# Substitutions in a minibinder against a DUF1573 protein

The target is a DUF1573 domain-containing protein from the Terrabacteria group.

Target sequence, possibly one domain of the protein: MKETDLATLQHLASQYLIRHRSVLDVQSKLNESAARVSRALAHAVASCGCVQIRAERQRFPADVGLGDVRGFLSTHLYGELCERCREALEDEIGTTLFYLAAFCYITGLDLDAILRKERDRVSALGVYHLT

Starting binder, 94 residues long: NDKEEILELMERIEKNREGSKEAFREAIGEIEERIRELEEEERELGGDEEEERREIEAQIAGLKEFKGAVEKMHKKNMEVFKRNMKILEELYNQ

Predicted complex (target, then binder):
């Protein structure tokens, strides 16, 4: 993702927070948006059924090398989101991104810079992780 | 005025808390209903349907873990709303 997309979102968030700019409100909205993402996933799994959550043991075929183990590890999520559930999750995740951008604006942080810093940190730690 | 602005913020946070509670109740209700449906399906399986029974049990176990995760997040969210409201109440009473 290029820096201009997140900078643009943060600028848009600043425009929509003209009347009520309290960090307490934005933090509360961010927390509510997390609950709404969870609701959308619960609907996909429990009511729609396009995806399923299954608790299964990790199983490796005897002939799998260490490099191939990652391909056999379960995410516990099976199936593919249908169009409606995908859109619902995308909408709620987008709202979460908006309030993260609003939070960055209010606290004087730069969301693009944060993204780059985290990307660089994760890239460096990629050499330093469990094997 | 300052007190009116504080009251407006308190109202907005209460609305956000109610939205979070509604989303939580809906998620839990859907998960619990699905678990009940799967438990009913499991009871209807014959003795020769062991693979299907295993798949249903894995789904029930996964849903129970998901329910627990949703419950934990809900508790954390309620703590945040409560703390933010307490801050505003203290500011209002200054």

The site follows a target helix, from Leu24 and Asp25 past Asn31, Glu32 and Arg39 to a largely nonpolar patch around Leu41, Ala42 and Val45. Flanking loops add His20, Ser22 and Gln52 through Ala55. Two binder helices lie against this surface.

All structures and outcomes here are computed rather than measured, with each substitution's effect inferred from a modelled interface. Each round starts from the best design so far, called the baseline, and its substitutions carry forward only if the variant improves on it.

## Round 1: L9H, N16F, E26K

What do L9H, N16F and E26K do to affinity for the target?

Prediction: They leave it about unchanged. On binder helix 1, His9 gains a hydrogen bond to target Asp25, while Phe16 trades hydrogen bonds with target Asp25 and Lys29 for broader packing. Lys26 loses the salt bridge to target Arg39, but binder Glu30 forms one. These gains and losses may cancel.

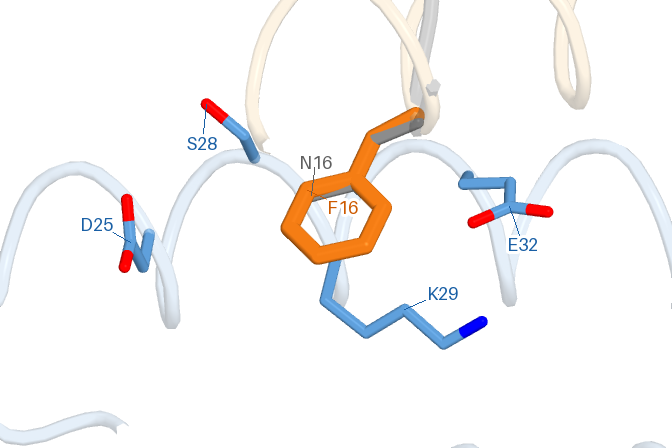
N16F, with the old side chain gray, the new one orange, and target Asp25, Ser28, Lys29 and Glu32 blue. Throughout, dashed lines are the polar contacts of just the one model drawn; some don't hold up in repeat predictions, and the text doesn't count them.

## Round 2: L63I

How does the L63I variant compare with the baseline in affinity?

Prediction: It matches the baseline closely. Leu63, on binder helix 2, only grazes target Val45 and Ile53. Isoleucine does likewise and also brushes target Ala46, so a similarly sized nonpolar side chain seems to serve equally well.

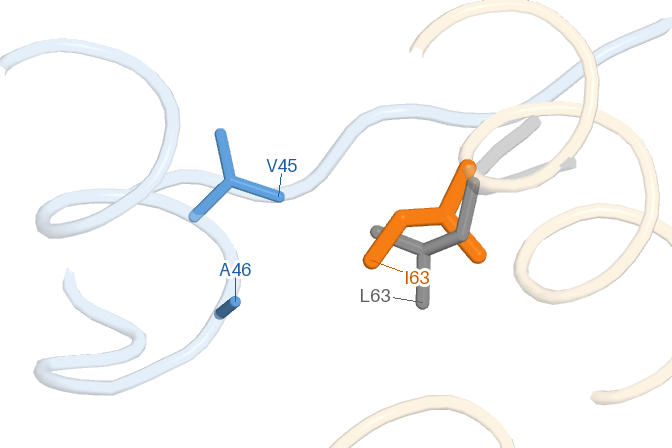
L63I beside target Val45 and Ala46.

## Round 3: L63W, N84S

Does the design bind worse than the baseline after L63W and N84S?

Prediction: Yes, it binds far worse. The complex cannot be modelled reliably, leaving the new contacts unknown. Tryptophan may be too bulky beside target Val45 and Ile53. Serine may also be too short to replace binder Asn84, which hydrogen-bonds to target Gln27, Ser28 and the Leu24 backbone.

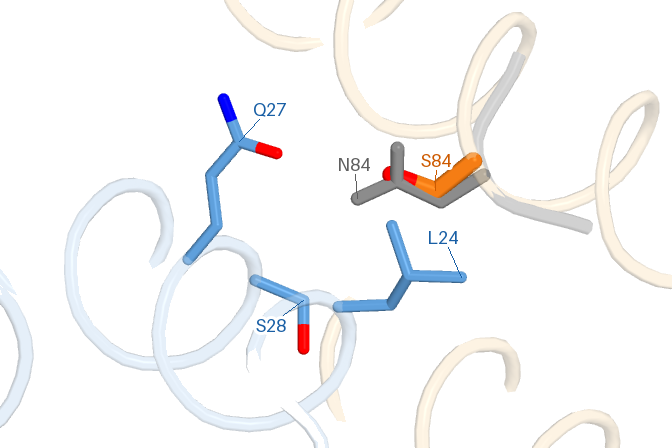
N84S beside target Leu24, Gln27 and Ser28.

## Round 4: L9I, N16H

Does the variant with L9I and N16H hold the target more tightly?

Prediction: Seemingly yes, and it becomes the baseline. Binder Ile9 rests against target Ser22, as leucine did. His16 keeps the hydrogen bond to target Asp25 and exchanges the one to Lys29 for one to Glu32. Binder Ser20 and Phe81 also gain contact with target Glu32 and Asn31, respectively. Histidine's ring nitrogens may suit its acidic neighbours, though neither substitution is tested alone.

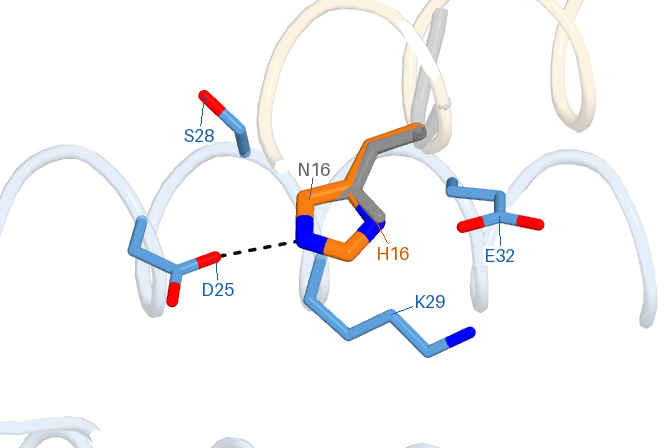
N16H with target Asp25, Ser28, Lys29 and Glu32.

## Round 5: I9M, L63Y, F81K

Are I9M, L63Y and F81K likely to make the binder stickier toward the target?

Prediction: No, likely far less sticky. No dependable binding arrangement emerges. A large aromatic at binder position 63 is again a suspect, but lysine also replaces the ring that lay against target Ser28 and Asn31, and methionine changes the side chain facing target Ser22.

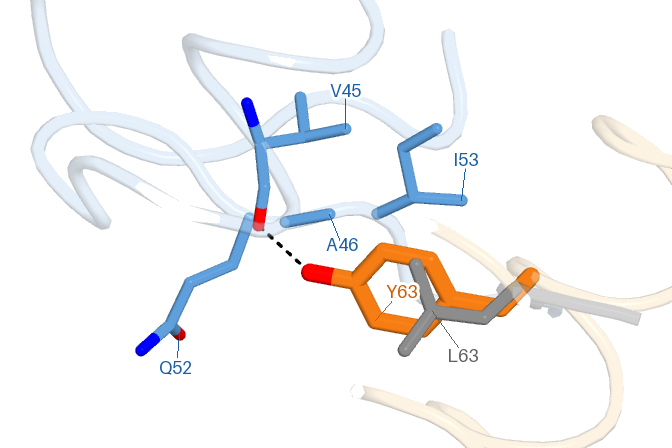
L63Y with target Val45, Ala46, Gln52 and Ile53.

## Round 6: R34Q, E65K

What happens to affinity with R34Q and E65K?

Prediction: It falls. Binder Gln34 meets target Ala46 as arginine did, while position 65 shifts its glancing contact from target His76 to Ala55. Both substitutions alter charge, but these contacts do not explain the loss.

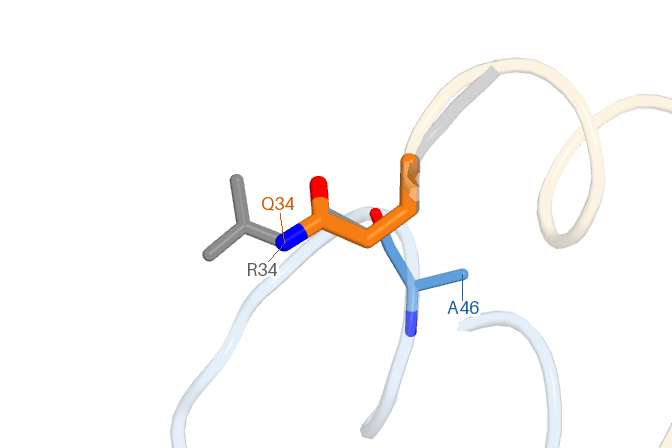
R34Q beside target Ala46.

## Round 7: E26R, E30R, F66I

How does affinity with E26R, E30R and F66I compare with the baseline's?

Prediction: It falls far short. Binder Arg26 loses the salt bridge to target Arg39, Arg30 loses hydrogen bonds to target His43 and Ser47, and Ile66 no longer reaches target Leu41. Binder Asn77 also gives up a hydrogen bond to target Asn31. Positive charge near a target arginine and thinner nonpolar packing could both contribute.

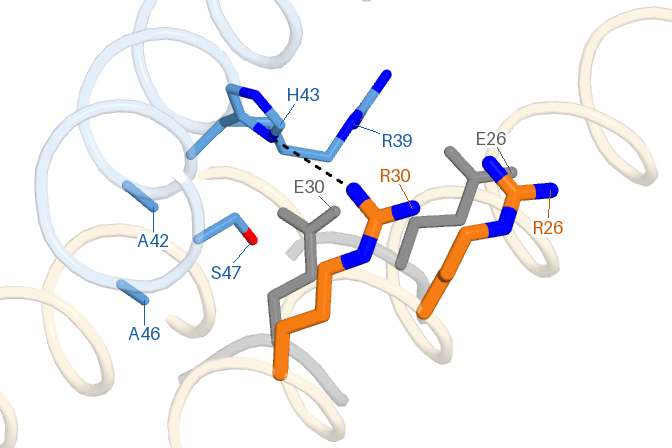
E30R and E26R with target Arg39, Ala42, His43, Ala46 and Ser47.

## Round 8: E5H, Q59Y, I87Y

Is this a weaker binder than the baseline after E5H, Q59Y and I87Y?

Prediction: Yes, it binds worse. Binder Tyr59 leans on target Gln52 instead of Arg54, and binder Glu55 loses its salt bridge to that arginine. Binder Glu30 also loses its bond to the target's His43 backbone. Position 5 still has no lasting contact and Tyr87 stays on target Leu24, so suspicion falls tentatively on Q59Y.

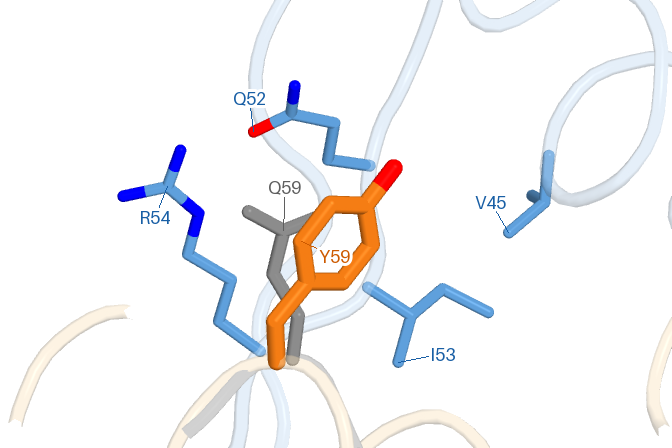
Q59Y with target Val45, Gln52, Ile53 and Arg54.

## Round 9: I13V, H16N, N84L

Do I13V, H16N and N84L tighten the binder's hold?

Prediction: Seemingly not; its grip stays similar. The smaller binder Val13 retains target Ser28 but loses Leu24 and Asp25. Asn16 hydrogen-bonds to target Asp25 and Ser28, dropping the bond to Glu32. Leu84 replaces hydrogen bonding with packing against target Leu24, Gln27 and Ser28. The combined result could conceal opposing effects.

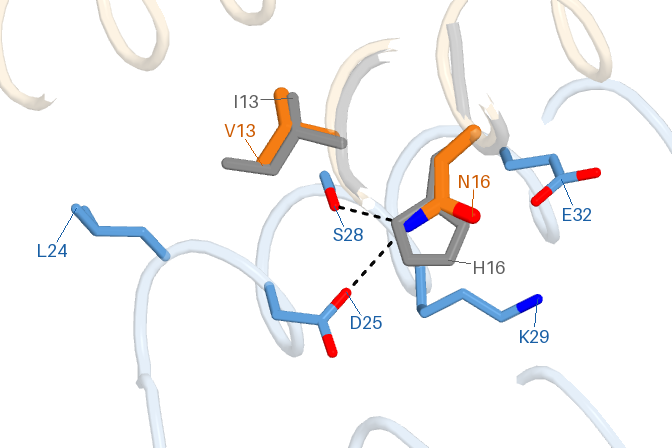
H16N and I13V with target Leu24, Asp25, Ser28, Lys29 and Glu32.

## Round 10: S20A

Is S20A likely to make the binder stickier?

Prediction: Yes, likely stickier, and Ala20 joins the baseline. Both side chains sit against target Glu32, so the contacts show no reason for the gain. Alanine favors helices more than serine does and has no hydroxyl to strip of water, which may steady binder helix 1 or make burial cheaper.

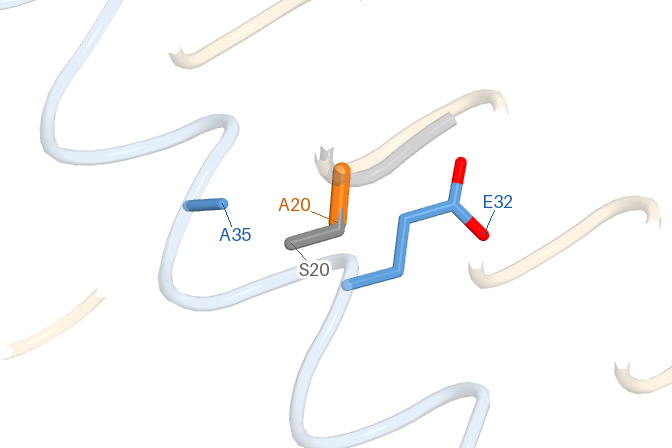
S20A beside target Glu32 and Ala35.

## Round 11: F66L, E90K

What do F66L and E90K do to affinity?

Prediction: They lower it. Binder Phe66 spans target Leu41, Ala42, Val45 and Ile53, whereas leucine reaches only Ala42 and Ile53. Binder position 90 makes no consistent contact before or after, so poorer coverage of the nonpolar patch is the likelier cause.

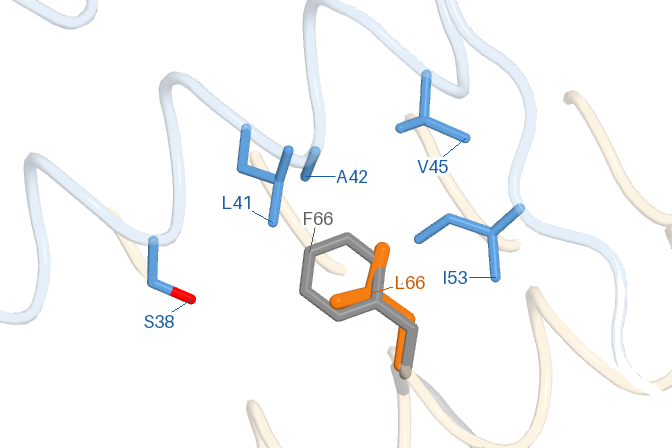
F66L with target Ser38, Leu41, Ala42, Val45 and Ile53.

## Round 12: E44R, F66L, N84I

How does the variant with E44R, F66L and N84I compare in affinity?

Prediction: It falls short of the baseline. Binder Leu66 retains only target Ile53. Ile84 lies against target Leu24, Gln27 and Ser28 without asparagine's hydrogen bonds, and position 44 remains outside the interface. Binder Ile13 and His16 also lose interactions with target Asp25. The missing ring is again a plausible cause, though not an isolated one.

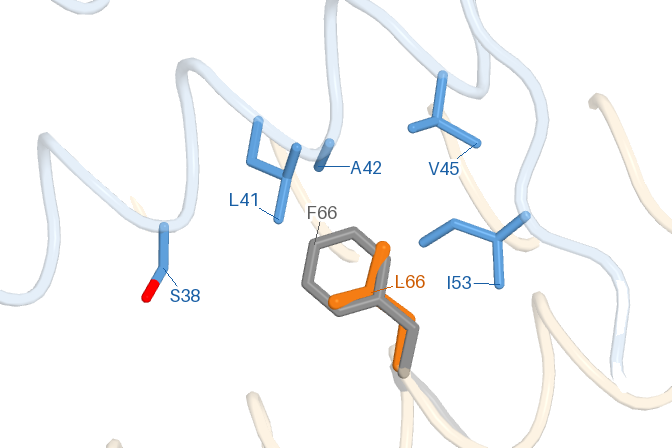
F66L shown against target Ser38, Leu41, Ala42, Val45 and Ile53.

## Round 13: I9P, E26V, N77H

Does the design bind worse than the baseline after I9P, E26V and N77H?

Prediction: Yes, far worse. Binder Pro9 still meets target Ser22, but proline tends to disrupt helices. Val26 cannot form a salt bridge with target Arg39. His77 spreads onto target Ala34 and Ala35, with only a backbone hydrogen bond to Asn31, and binder His16 loses its bonds to target Asp25 and Glu32. Any of these changes could matter.

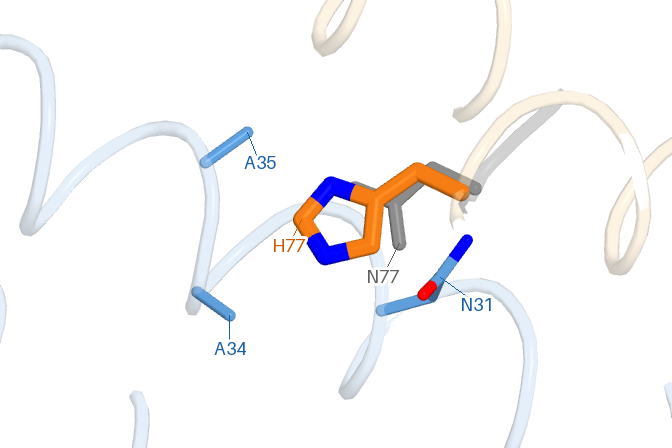
N77H with target Asn31, Ala34 and Ala35.

## Round 14: E26R

Does the E26R variant hold the target more tightly?

Prediction: Seemingly not; its grip loosens. The salt bridge to target Arg39 gives way to like charges side by side, and binder Phe66 loses target Val45. Repulsion probably contributes, despite a new bridge from binder Glu30 to that arginine. Lysine was tolerated here in round 1, but the accompanying substitutions may have masked a cost.

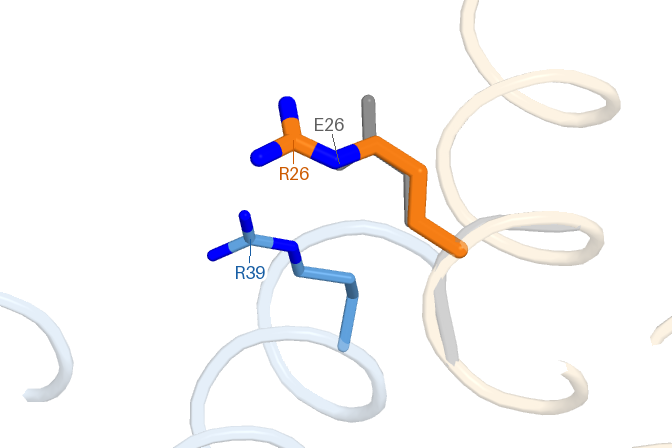
E26R beside target Arg39.

## Round 15: A23M, N77D

Are A23M and N77D likely to make the binder stickier?

Prediction: No, likely much less sticky. Binder Met23 faces target Ala35, Arg36 and Arg39 as alanine did, and its bulk may crowd them. Asp77 stays beside target Asn31 but loses the hydrogen bonds, plausibly because it lacks asparagine's donor group. Binder His16 also stops bonding to target Asp25 and Glu32. The two substitutions' effects cannot be separated.

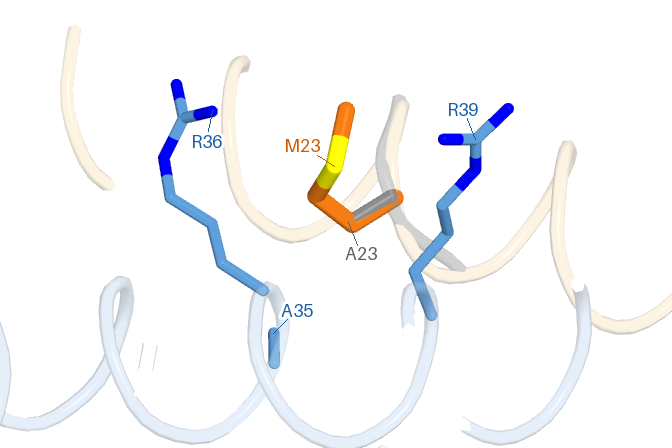
A23M with target Ala35, Arg36 and Arg39.

## Round 16: E65A, V70L, N84L

What effect do E65A, V70L and N84L have on affinity?

Prediction: They raise it, and all three enter the baseline. On binder helix 2, Ala65 sheds faint contacts with target Ala55 and His76, Leu70 just reaches target Ser38, and Leu84 exchanges hydrogen bonds for packing against target Leu24, Gln27 and Ser28. Binder His16 gains a hydrogen bond to target Ser28 and loses the one to Glu32. Better nonpolar fit or a steadier helix may explain the gain, but no substitution earns sole credit.

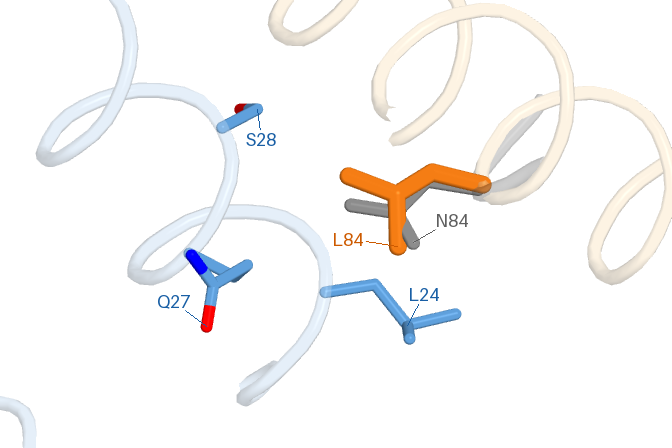
N84L with target Leu24, Gln27 and Ser28.

## Round 17: F66N

How does the F66N variant compare with the baseline in affinity?

Prediction: It falls far short. Asparagine keeps target Ile53 but abandons Leu41, Ala42 and Val45. Farther along, binder Asn77 and Leu84 lose packing against target Asn31 and Leu24, respectively. A small polar side chain appears poorly suited to this nonpolar patch.

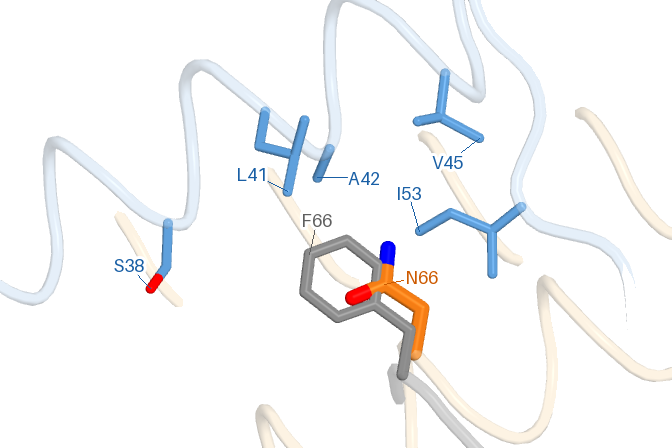
F66N with target Ser38, Leu41, Ala42, Val45 and Ile53.

## Round 18: F66L, M73F

Is this a weaker binder than the baseline after F66L and M73F?

Prediction: No, it binds about the same. Binder Leu66 again reaches only target Ile53, but Phe73 covers target Ala34 as well as Ala35, and binder Glu30 gains a salt bridge to target Arg39. These additions, or the newer baseline, may offset the smaller side chain at 66.

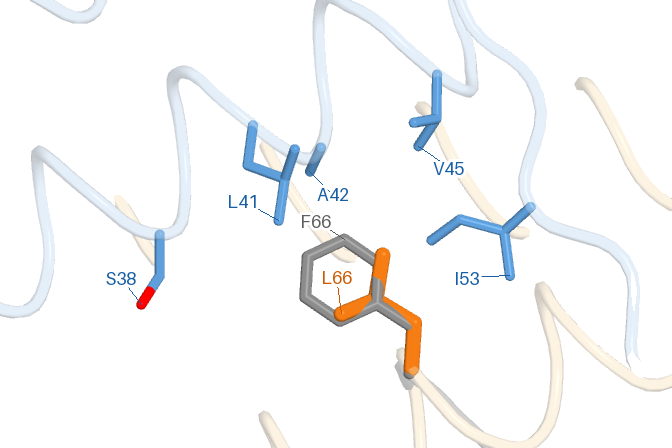
F66L near target Ser38, Leu41, Ala42, Val45 and Ile53.

## Round 19: E33K

Does E33K tighten the binder's hold?

Prediction: Seemingly not; its grip stays similar. Neither side chain at this position on binder helix 1 keeps contact with the target, which probably explains why the charge reversal is tolerated.

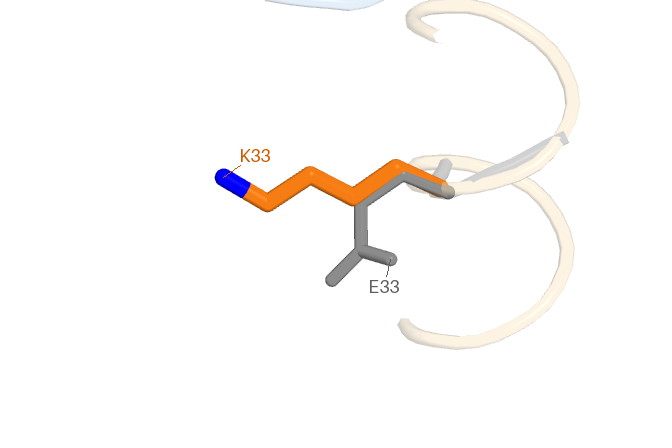
E33K, with no target residue close enough to be drawn.

## The best design and what this target wants

The best design comes from round 16 and carries L9I, N16H, S20A, E65A, V70L and N84L. It is predicted to bind far better than the starting design, and its interface is modelled with confidence.

Final sequence: NDKEEILEIMERIEKHREGAKEAFREAIGEIEERIRELEEEERELGGDEEEERREIEAQIAGLKAFKGALEKMHKKNMEVFKRLMKILEELYNQ

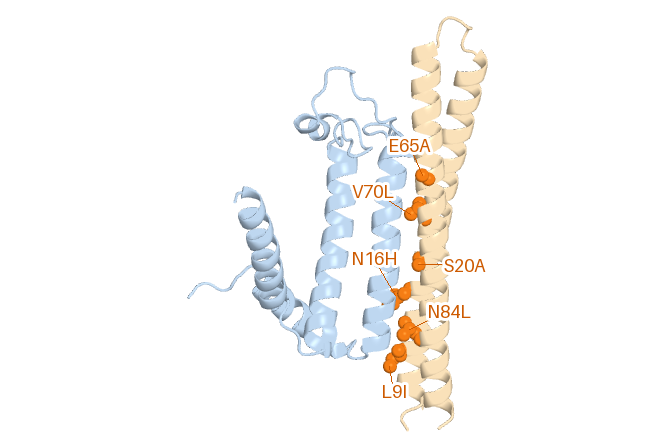
The whole final complex, with the target pale blue, the binder pale orange and the side chains that differ from the start as orange spheres.

The predictions favor a large nonpolar side chain at binder position 66, over target Leu41, Ala42, Val45 and Ile53. Phenylalanine covers this patch best, and leucine keeps pace only in the variant that also has Phe73. At the other end, binder Ile13, Leu84, Ile87 and Leu88 form a nonpolar cluster around target Leu24.

They also favor matched polar partners: binder Glu26 opposite target Arg39, Glu30 bonding to target His43 and Ser47, and Asn77 bonding to target Asn31. Binder His16 suits the stretch around target Ser28 and Glu32, though other residues there are tolerated in combination. Binder Arg12 pairs with target Asp25 but is never varied. Alanine is preferred to serine at binder position 20, and a small residue looks safest at 23.

The clearest things to avoid are asparagine at binder position 66 and arginine at 26, each predicted to weaken binding on its own. Combined substitutions also suggest caution with large aromatics at 59 or 63, proline at 9, positive charge at 30 or 81, and replacement of Asn77.